A binder for this site on the bacterial enamine deaminase RidA had to cover a partly hydrophobic helical surface while accommodating the charges around it. Methionine, valine, leucine and phenylalanine side chains lay among acidic and basic ones, and a neighboring loop offered backbone groups for hydrogen bonding. All structures and outcomes described here came from computational prediction, not from measurements of binding.

The target sequence was: MTPGVFSQSVRVGDWLFIAGQDSIGLDQQTIGAGDLVMQTNVSMMHIKDIVEAAGGTLDDVVKTTVYLLEGQDRSLFASTYQRFFKTQKRSQWMPAGLTLGVEDLAPDCLVEIDAVAYLRSRR

The starting design, a minibinder of 76 residues, was: MSSQEIYADIVFDFQESYRKKKELPDASARALIRSKIKELKRKGDKSLIKSLIKGLKQVVPNGDSAAMAFLDELEQ

Predicted complex (target, then binder):
């Protein structure tokens, strides 16, 4: 994530809008270059960190949009991604969303994910 | 489970444990990860294991020698 270009998240009332998360580390290098599973996990862990910092959990994520580099294995992405919601004891639903094939992302980036959370009764 | 599914489980388990405490996963979490690595090794996909360990090492700061030693152990 390149700092300074946009907010990592914006909260409006109970709604939290989370900027696209990818697998870029502190040194501007992609964690898990060539590795869709690693990058999906890192991207989702960033989303999880942002929601938890706002006092929520991944159960509060109601919508995601996934930007998957053209040619990447959609089934492998899906099986990795869903683990963040299916392994939660309280979560019974996936967030609304879609996965889009895209021509380009940041260098070595295979996937990017943005999200919207609803933080009902979270303070 | 397929090799990729086991891989994804290991990445999830390690990152979930590590991100909260910024320290080596506890004994229970390590035992679970070792068990899944053993299963992955039985499937014989050495390049996948190498990629897994490489990626997990990128999640860990360079100064965390305990986490690095654990990851080196898993690769052997």
């Amino acid at each position: 994530m390149t700092p300074g270009v946009f907010s990592q998240s914006v909260r409006v009332g109970d709604w939290l809008f989370i900027a696209g998360q990818d697998s870029i580390g502190l040194d501007q290098q992609t964690i898990g270059a060539g590795d869709l599973v690693m990058q999906t996990n890192v991207s989702m862990m960033h989303i999880k960190d942002i929601v938890e910092a706002a006092g929520g959990t991944l159960d509060d994520v109601v919508k995601t949009t996934v930007y998957l580099l053209e040619g990447q294995d959609r089934s492998l992405f899906a099986s990795t991604y869903q683990r963040f919601f299916k392994t939660q004891k309280r979560s019974q639903w996936m967030p609304a969303g879609l996965t889009l094939g895209v021509e380009d992302l940041a260098p070595d980036c295979l996937v990017e994910i943005d999200a919207v959370a609803y933080l009902r009764s979270r303070r | 489970m397929s090799s990729q599914e086991i891989y994804a489980d290991i990445v999830f388990d390690f990152q979930e444990s590590y991100r909260k405490k910024k320290e080596l996963p506890d004994a229970s979490a390590r035992a679970l990860i070792r068990s899944k690595i053993k299963e992955l090794k039985r499937k014989g996909d050495k390049s996948l294991i190498k990629s897994l360990i490489k990626g997990l090492k990128q999640v860990v700061p360079n100064g965390d020698s305990a986490a690095m030693a654990f990851l080196d152990e898993l690769e052997q």

The binder met the target through helices 1 and 3. Each variant was made from, and compared with, the best design up to that point, called the template.

## Variant 1: R19L

Binder Arg19, in helix 1, formed salt bridges with target Asp49 and Glu52 while lying against the like-charged Lys48. With R19L, predicted binding was weaker. The complex could not be modelled reliably, so the cause was uncertain, although a hydrophobic side chain may be ill suited to such charged surroundings.

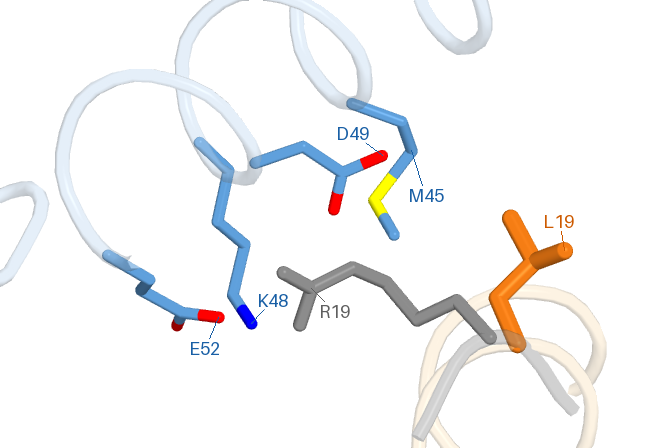
R19L is shown with target Met45, Lys48, Asp49 and Glu52, with the old side chain in gray, the new one in orange and target residues in blue. The close-ups each come from a single predicted structure, whose polar contacts are dashed; some don't hold up in repeat predictions, and the text doesn't count them.

## Variant 2: E5Q

E5Q neutralized binder Glu5, a helix 1 residue that only grazed target Arg83. The score was essentially unchanged, and the template was retained. Gln5 brushed target Ser79, while Arg83 gained a salt bridge with binder Asp13 and a like-charged neighbor in binder Lys36, effects that may have offset each other.

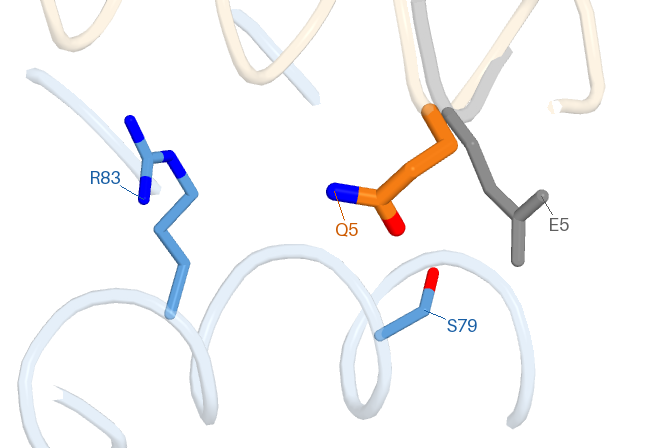
E5Q is shown with target Ser79 and Arg83.

## Variant 3: E5K and Y7F

E5K reversed the charge beside target Arg83, and Y7F removed the hydroxyl of binder Tyr7, which hydrogen-bonded to target Asp35 and rested against Asp35 and Val37. The pair was computed to be strongly unfavorable. No dependable binding geometry emerged. Charge repulsion and a lost hydrogen bond were both plausible causes, but they could not be separated.

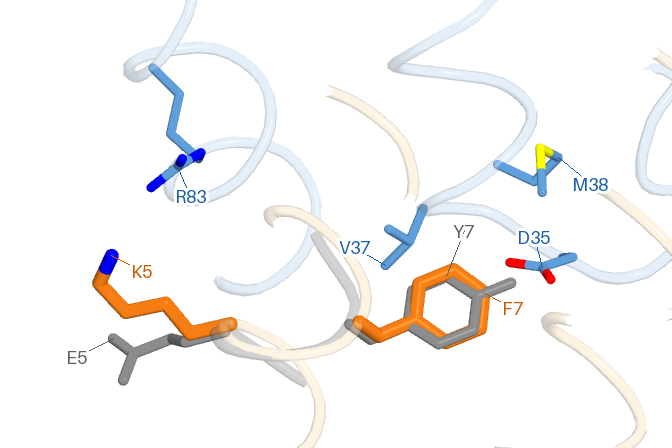
Y7F and E5K are shown with target Asp35, Val37, Met38 and Arg83.

## Variant 4: Q58S

From helix 3, binder Gln58 hydrogen-bonded to the backbone of target Thr30 and Gly32 and lay against Ile31. Q58S gave a poorer predicted binder. Serine kept the Ile31 contact but made neither hydrogen bond, probably because it was too short to reach the loop backbone.

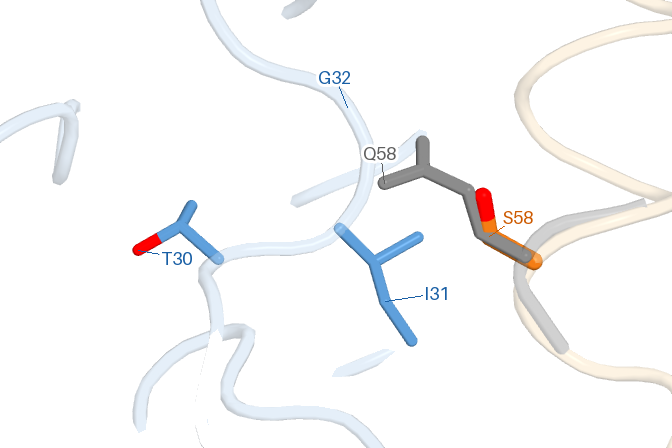
Q58S is shown with target Thr30, Ile31 and Gly32.

## Variant 5: K20L

K20L replaced binder Lys20, which sat in the loop after helix 1 and had no persistent contact with the target. The variant was inferior by the score. Its placement was uncertain, and the template's contacts did not explain the loss, though a positive charge near target Glu52 may have been useful.

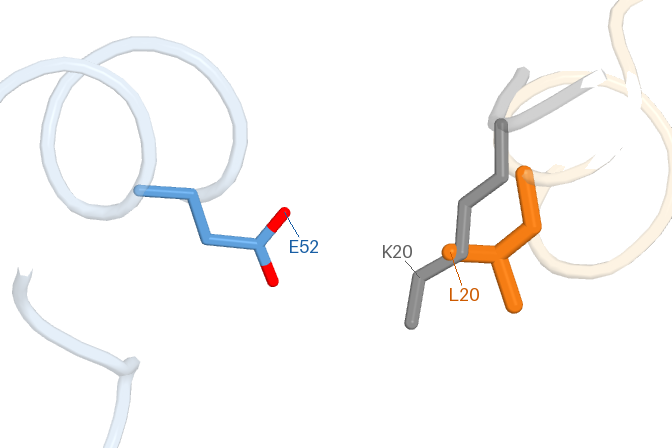
K20L is shown near target Glu52, with the variant laid onto the template's pose.

## Variant 6: R19K

R19K kept the positive charge with which binder Arg19 engaged target Asp49 and Glu52. The modelled interface deteriorated. Lysine paired with Asp49 alone, suggesting that its single amine could not span both carboxylates as the broader guanidinium group had.

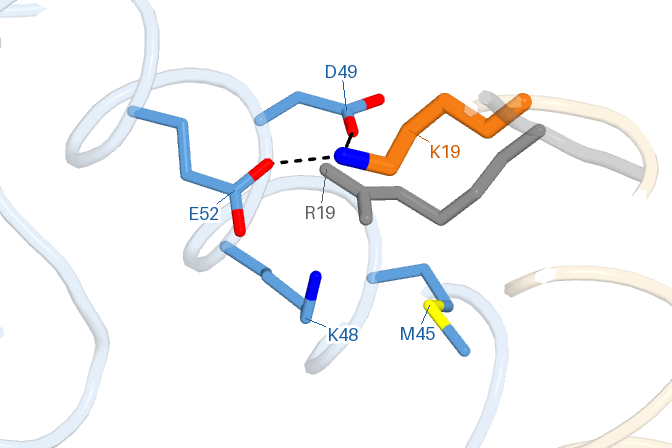
R19K is shown with target Met45, Lys48, Asp49 and Glu52.

## Variant 7: D9W

Binder Asp9, in helix 1, formed a salt bridge with target Arg83, and D9W put a large aromatic side chain in its place. Predicted binding was much weaker. The binder had no well-defined position on the target, which may have reflected the lost ion pair, the bulk of the indole, or both.

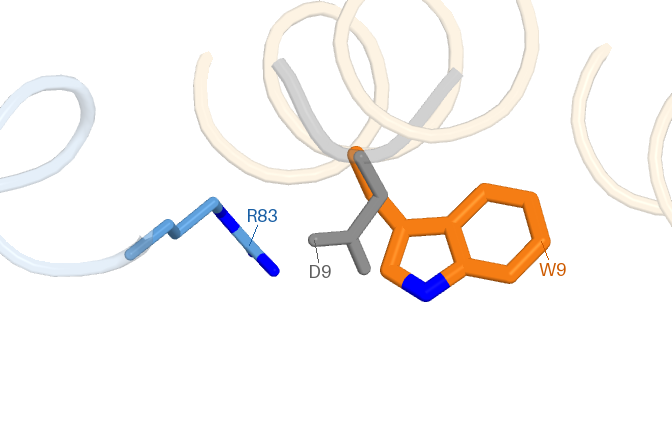
D9W is shown with target Arg83.

## Variant 8: I37V

I37V shortened binder Ile37 by one carbon, at a helix 2 position without regular target contact. This variant was superior by the score and became the template. Binder Arg19 now packed against target Asp49 as well as pairing with it. Binder Val37 still made no steady contact, so any benefit was presumably indirect, perhaps through the packing of the binder's own helices.

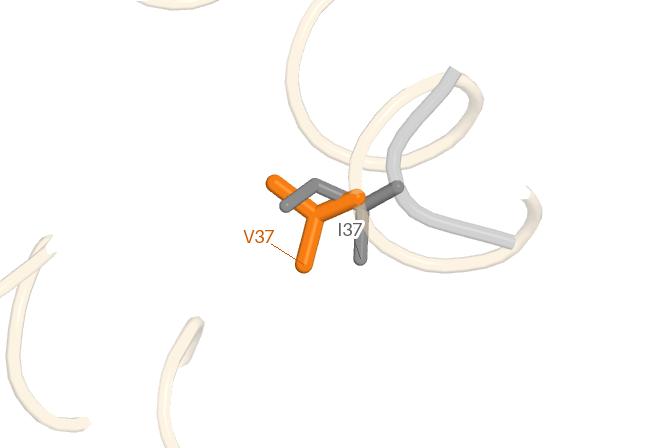
I37V is shown, with no target residue close enough to be drawn.

## Variant 9: R19Y

R19Y introduced an aromatic ring where binder Arg19 met target Lys48, Asp49 and Glu52. The substitution was computed to be unfavorable. Tyr19 lay against target Met45 instead, and contacts were lost between binder Phe12 and Met45 and between binder Val59 and target Ile31. Besides giving up the salt bridges, the ring may have disturbed packing elsewhere.

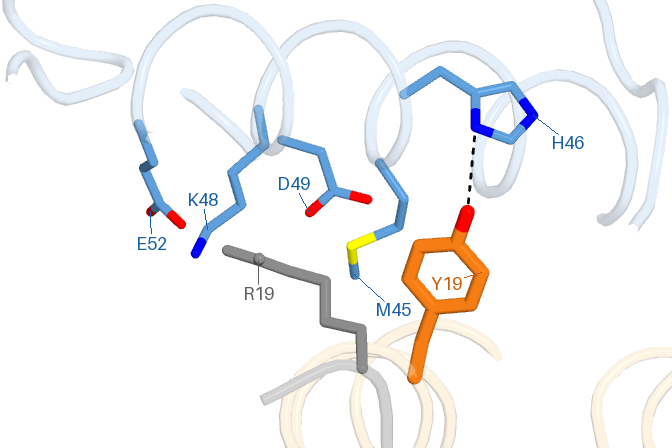
R19Y is shown with target Met45, His46, Lys48, Asp49 and Glu52.

## Variant 10: Q4V

Near the start of helix 1, binder Gln4 rested on target Leu76. Q4V produced a far poorer predicted binder. Valine still touched Leu76, so the contacts did not account for the result; the low helix propensity of a β-branched residue was one possible cause.

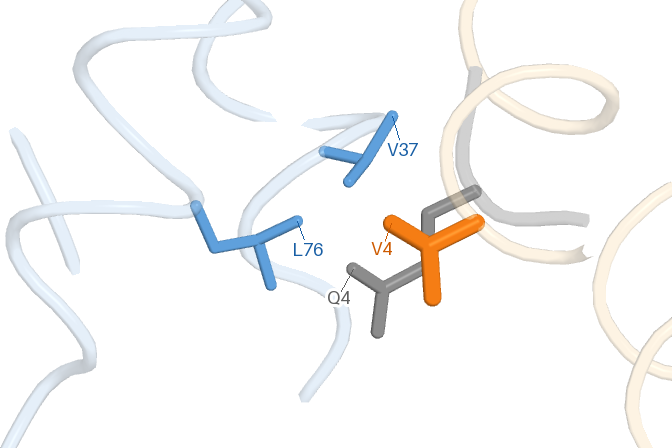
Q4V is shown with target Val37 and Leu76.

## Variant 11: A8Y and R19K

A8Y enlarged binder Ala8, which lay just within reach of target Val37, Asn41, Thr80 and Arg83, while R19K altered the partner of target Asp49 and Glu52. The modelled interface deteriorated sharply, and no reliable pose was found. R19K alone had cost less on the earlier template, which hinted that tyrosine crowded a confined space, but A8Y was not tested separately.

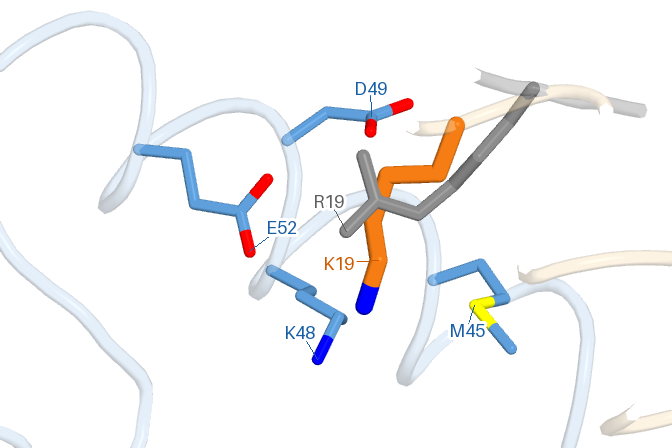
R19K is shown with target Met45, Lys48, Asp49 and Glu52, with the variant superimposed on the template's pose.

## Variant 12: E5Q and Q58V

E5Q changed binder Glu5, which in this template lay against target Arg83, and Q58V replaced the glutamine bonded to the backbone of target Thr30 and Gly32. By the score, the combination was markedly inferior. The bound arrangement was unresolved. Since E5Q had been neutral earlier, suspicion fell on valine, whose side chain cannot hydrogen-bond, although its effect was not isolated.

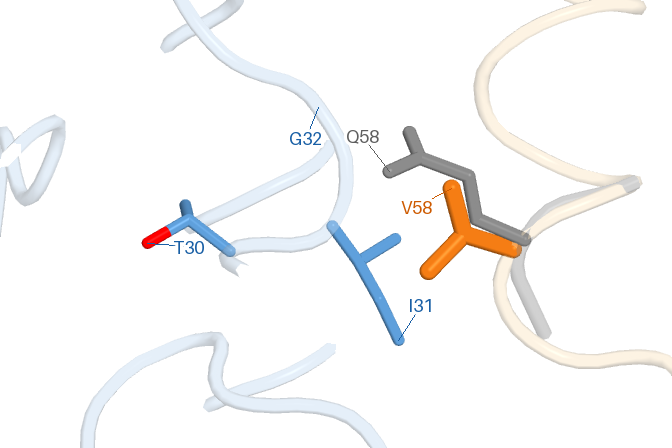
Q58V is shown with target Thr30, Ile31 and Gly32, with the variant laid onto the template's pose.

## Variant 13: F12A and L52R

F12A removed the ring that binder Phe12 set against target Met45 and Phe84, and L52R placed a charge in helix 3 where binder Leu52 skimmed target Met38. Predicted binding was far weaker, with no trustworthy model of the complex. Either the loss of hydrophobic cover or an arginine beside a nonpolar surface could have been responsible.

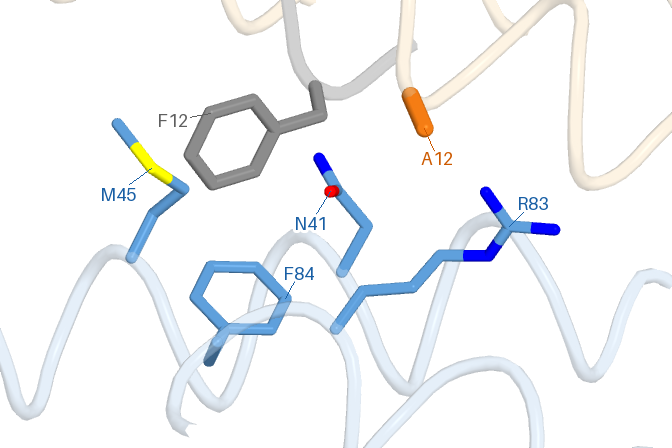
F12A is shown with target Asn41, Met45, Arg83 and Phe84.

## Variant 14: Q58L

Q58L exchanged binder Gln58, the partner of target Thr30, Ile31 and Gly32, for a nonpolar residue of similar size. It was computed to be highly unfavorable, and the binder could not be placed with confidence. Taken with the serine and valine variants, this suggested that the loop called for both reach and hydrogen bonding.

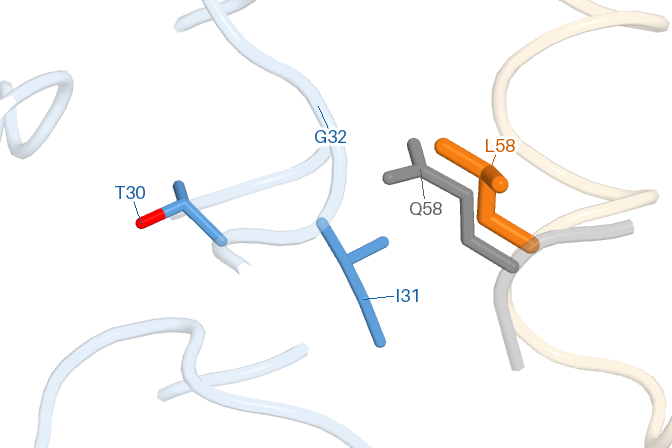
Q58L is shown with target Thr30, Ile31 and Gly32.

## Variant 15: R19S

R19S put a small polar residue in place of binder Arg19, which bridged target Asp49 and Glu52. Predicted binding was about the same, and the template kept its arginine. Ser19 only brushed target Met45, while binder Phe12 lost its contact with Met45 and binder Glu16 its salt bridge with target Lys48. The contacts did not explain this tolerance. Lost salt bridges alone therefore seemed insufficient to account for the leucine, lysine and tyrosine results.

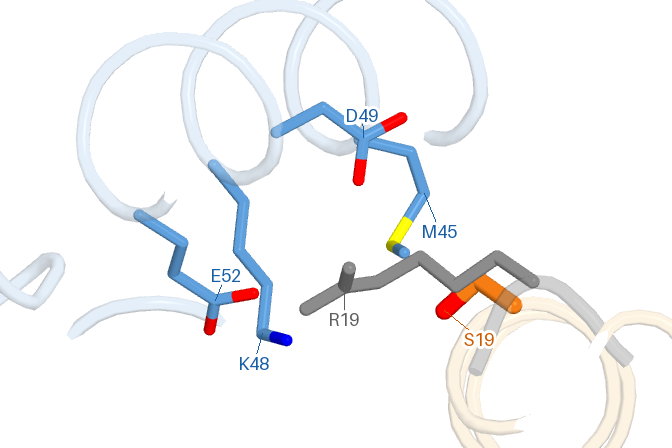
R19S is shown with target Met45, Lys48, Asp49 and Glu52.

## Variant 16: F12Y and S17A

F12Y added a hydroxyl to the binder ring lying on target Met45 and Phe84, and S17A changed a helix 1 residue with no lasting target contact. The modelled interface improved, and both substitutions joined I37V in the template. Tyr12 preserved the ring contacts and hydrogen-bonded to target Lys48, while binder Gln15 gained contact with target Val42. The new bond may have helped, as may alanine's preference for helices, but neither substitution could be credited alone.

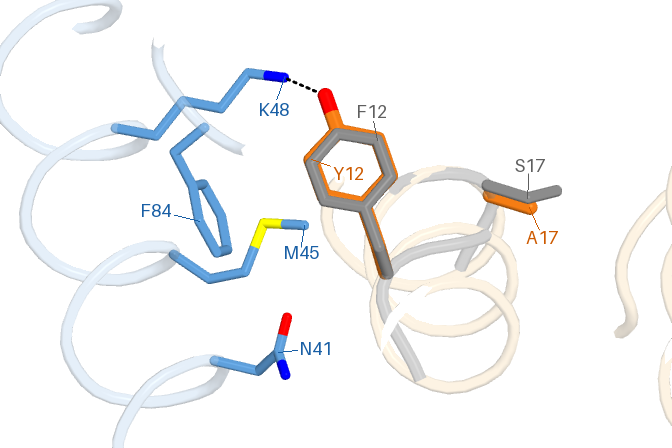
F12Y and S17A are shown with target Asn41, Met45, Lys48 and Phe84.

## Variant 17: R19S alongside Tyr12

R19S was repeated on the new template, where binder Arg19 still paired with target Asp49 and Glu52 and lay against Lys48. The result was a much poorer predicted binder. Ser19 scarcely reached Asp49, and the hydrogen bond between binder Tyr12 and Lys48 disappeared. Arginine may have helped to position Lys48 for that bond, which would explain why the same substitution behaved differently in two backgrounds.

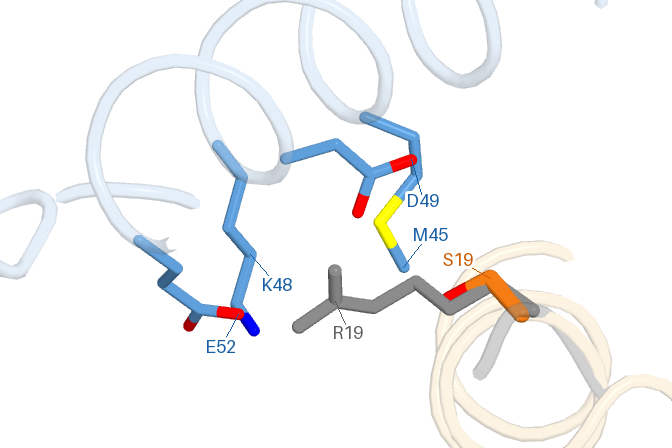
R19S is shown with target Met45, Lys48, Asp49 and Glu52.

## Variant 18: Q15P

Binder Gln15, in helix 1, lay against target Val42 and Met45. With Q15P, predicted binding was greatly weakened. Proline made only glancing contact with target Asn41 and Met45, and binder Tyr7 lost a contact with target Met38. Lacking a backbone amide hydrogen, proline probably distorted the helix as well as covering less surface.

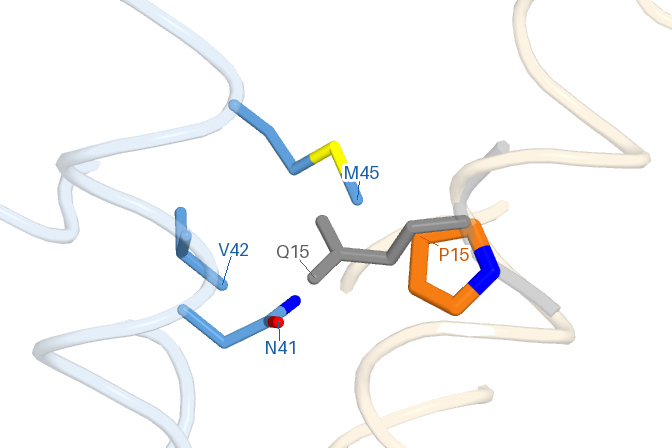
Q15P is shown with target Asn41, Val42 and Met45.

## Variant 19: Q15L

Q15L placed a nonpolar side chain where binder Gln15 met target Val42 and Met45. The variant was a better predicted binder and became the template. Leu15 packed against target Asn41, Val42 and Met45, probably suiting this largely hydrophobic patch while supporting the helix. The contact between binder Tyr7 and target Met38 was lost here too, so its loss was unlikely to explain the proline result.

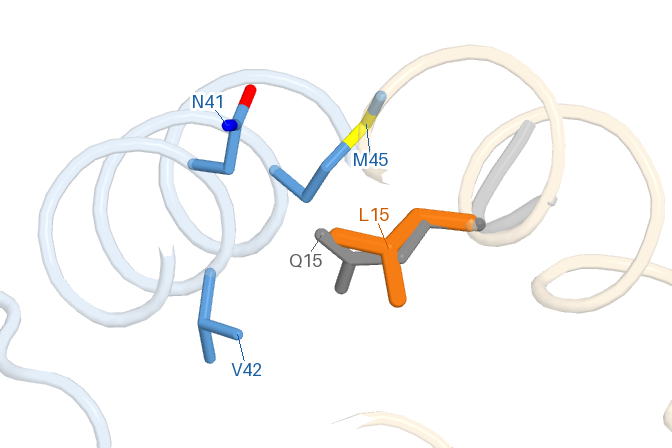
Q15L is shown with target Asn41, Val42 and Met45.

## The final design and the preferences of the site

Variant 19 was the best design overall. It carried F12Y, Q15L, S17A and I37V, its interface was modelled with confidence, and its predicted binding was far stronger than that of the starting design.

Its sequence was: MSSQEIYADIVYDFLEAYRKKKELPDASARALIRSKVKELKRKGDKSLIKSLIKGLKQVVPNGDSAAMAFLDELEQ

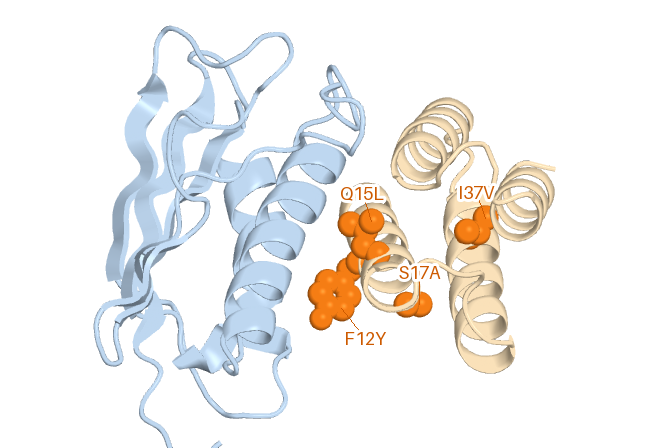
The final complex is shown with the target in pale blue, the binder in pale orange and the side chains that differ from the start as orange spheres.

The predictions favored a hydrophobic center on binder helix 1, with leucine at position 15 over target Val42 and Met45 and an aromatic ring at position 12 over Met45 and Phe84. Tyrosine there, introduced together with Ala17, also reached target Lys48. Binder Val11 and Leu56 covered target Met38, and binder Val59 touched target Ile31, although these three positions were never varied. Away from the interface, valine was preferred to isoleucine at binder position 37.

Around that center, the predictions favored matched polar partners: binder Gln58 for the target loop backbone, Asp9 for target Arg83, and Arg19 for target Asp49 and Glu52, particularly once Tyr12 and Ala17 were present. The final model also paired binder Tyr7, Glu16 and Lys20 with target Asp35, Lys48 and Glu52, respectively. The predictions disfavored hydrophobic replacements at binder positions 9, 19, 20 and 58, valine in place of Gln4, proline at position 15 and, less certainly, a bulky residue at position 8.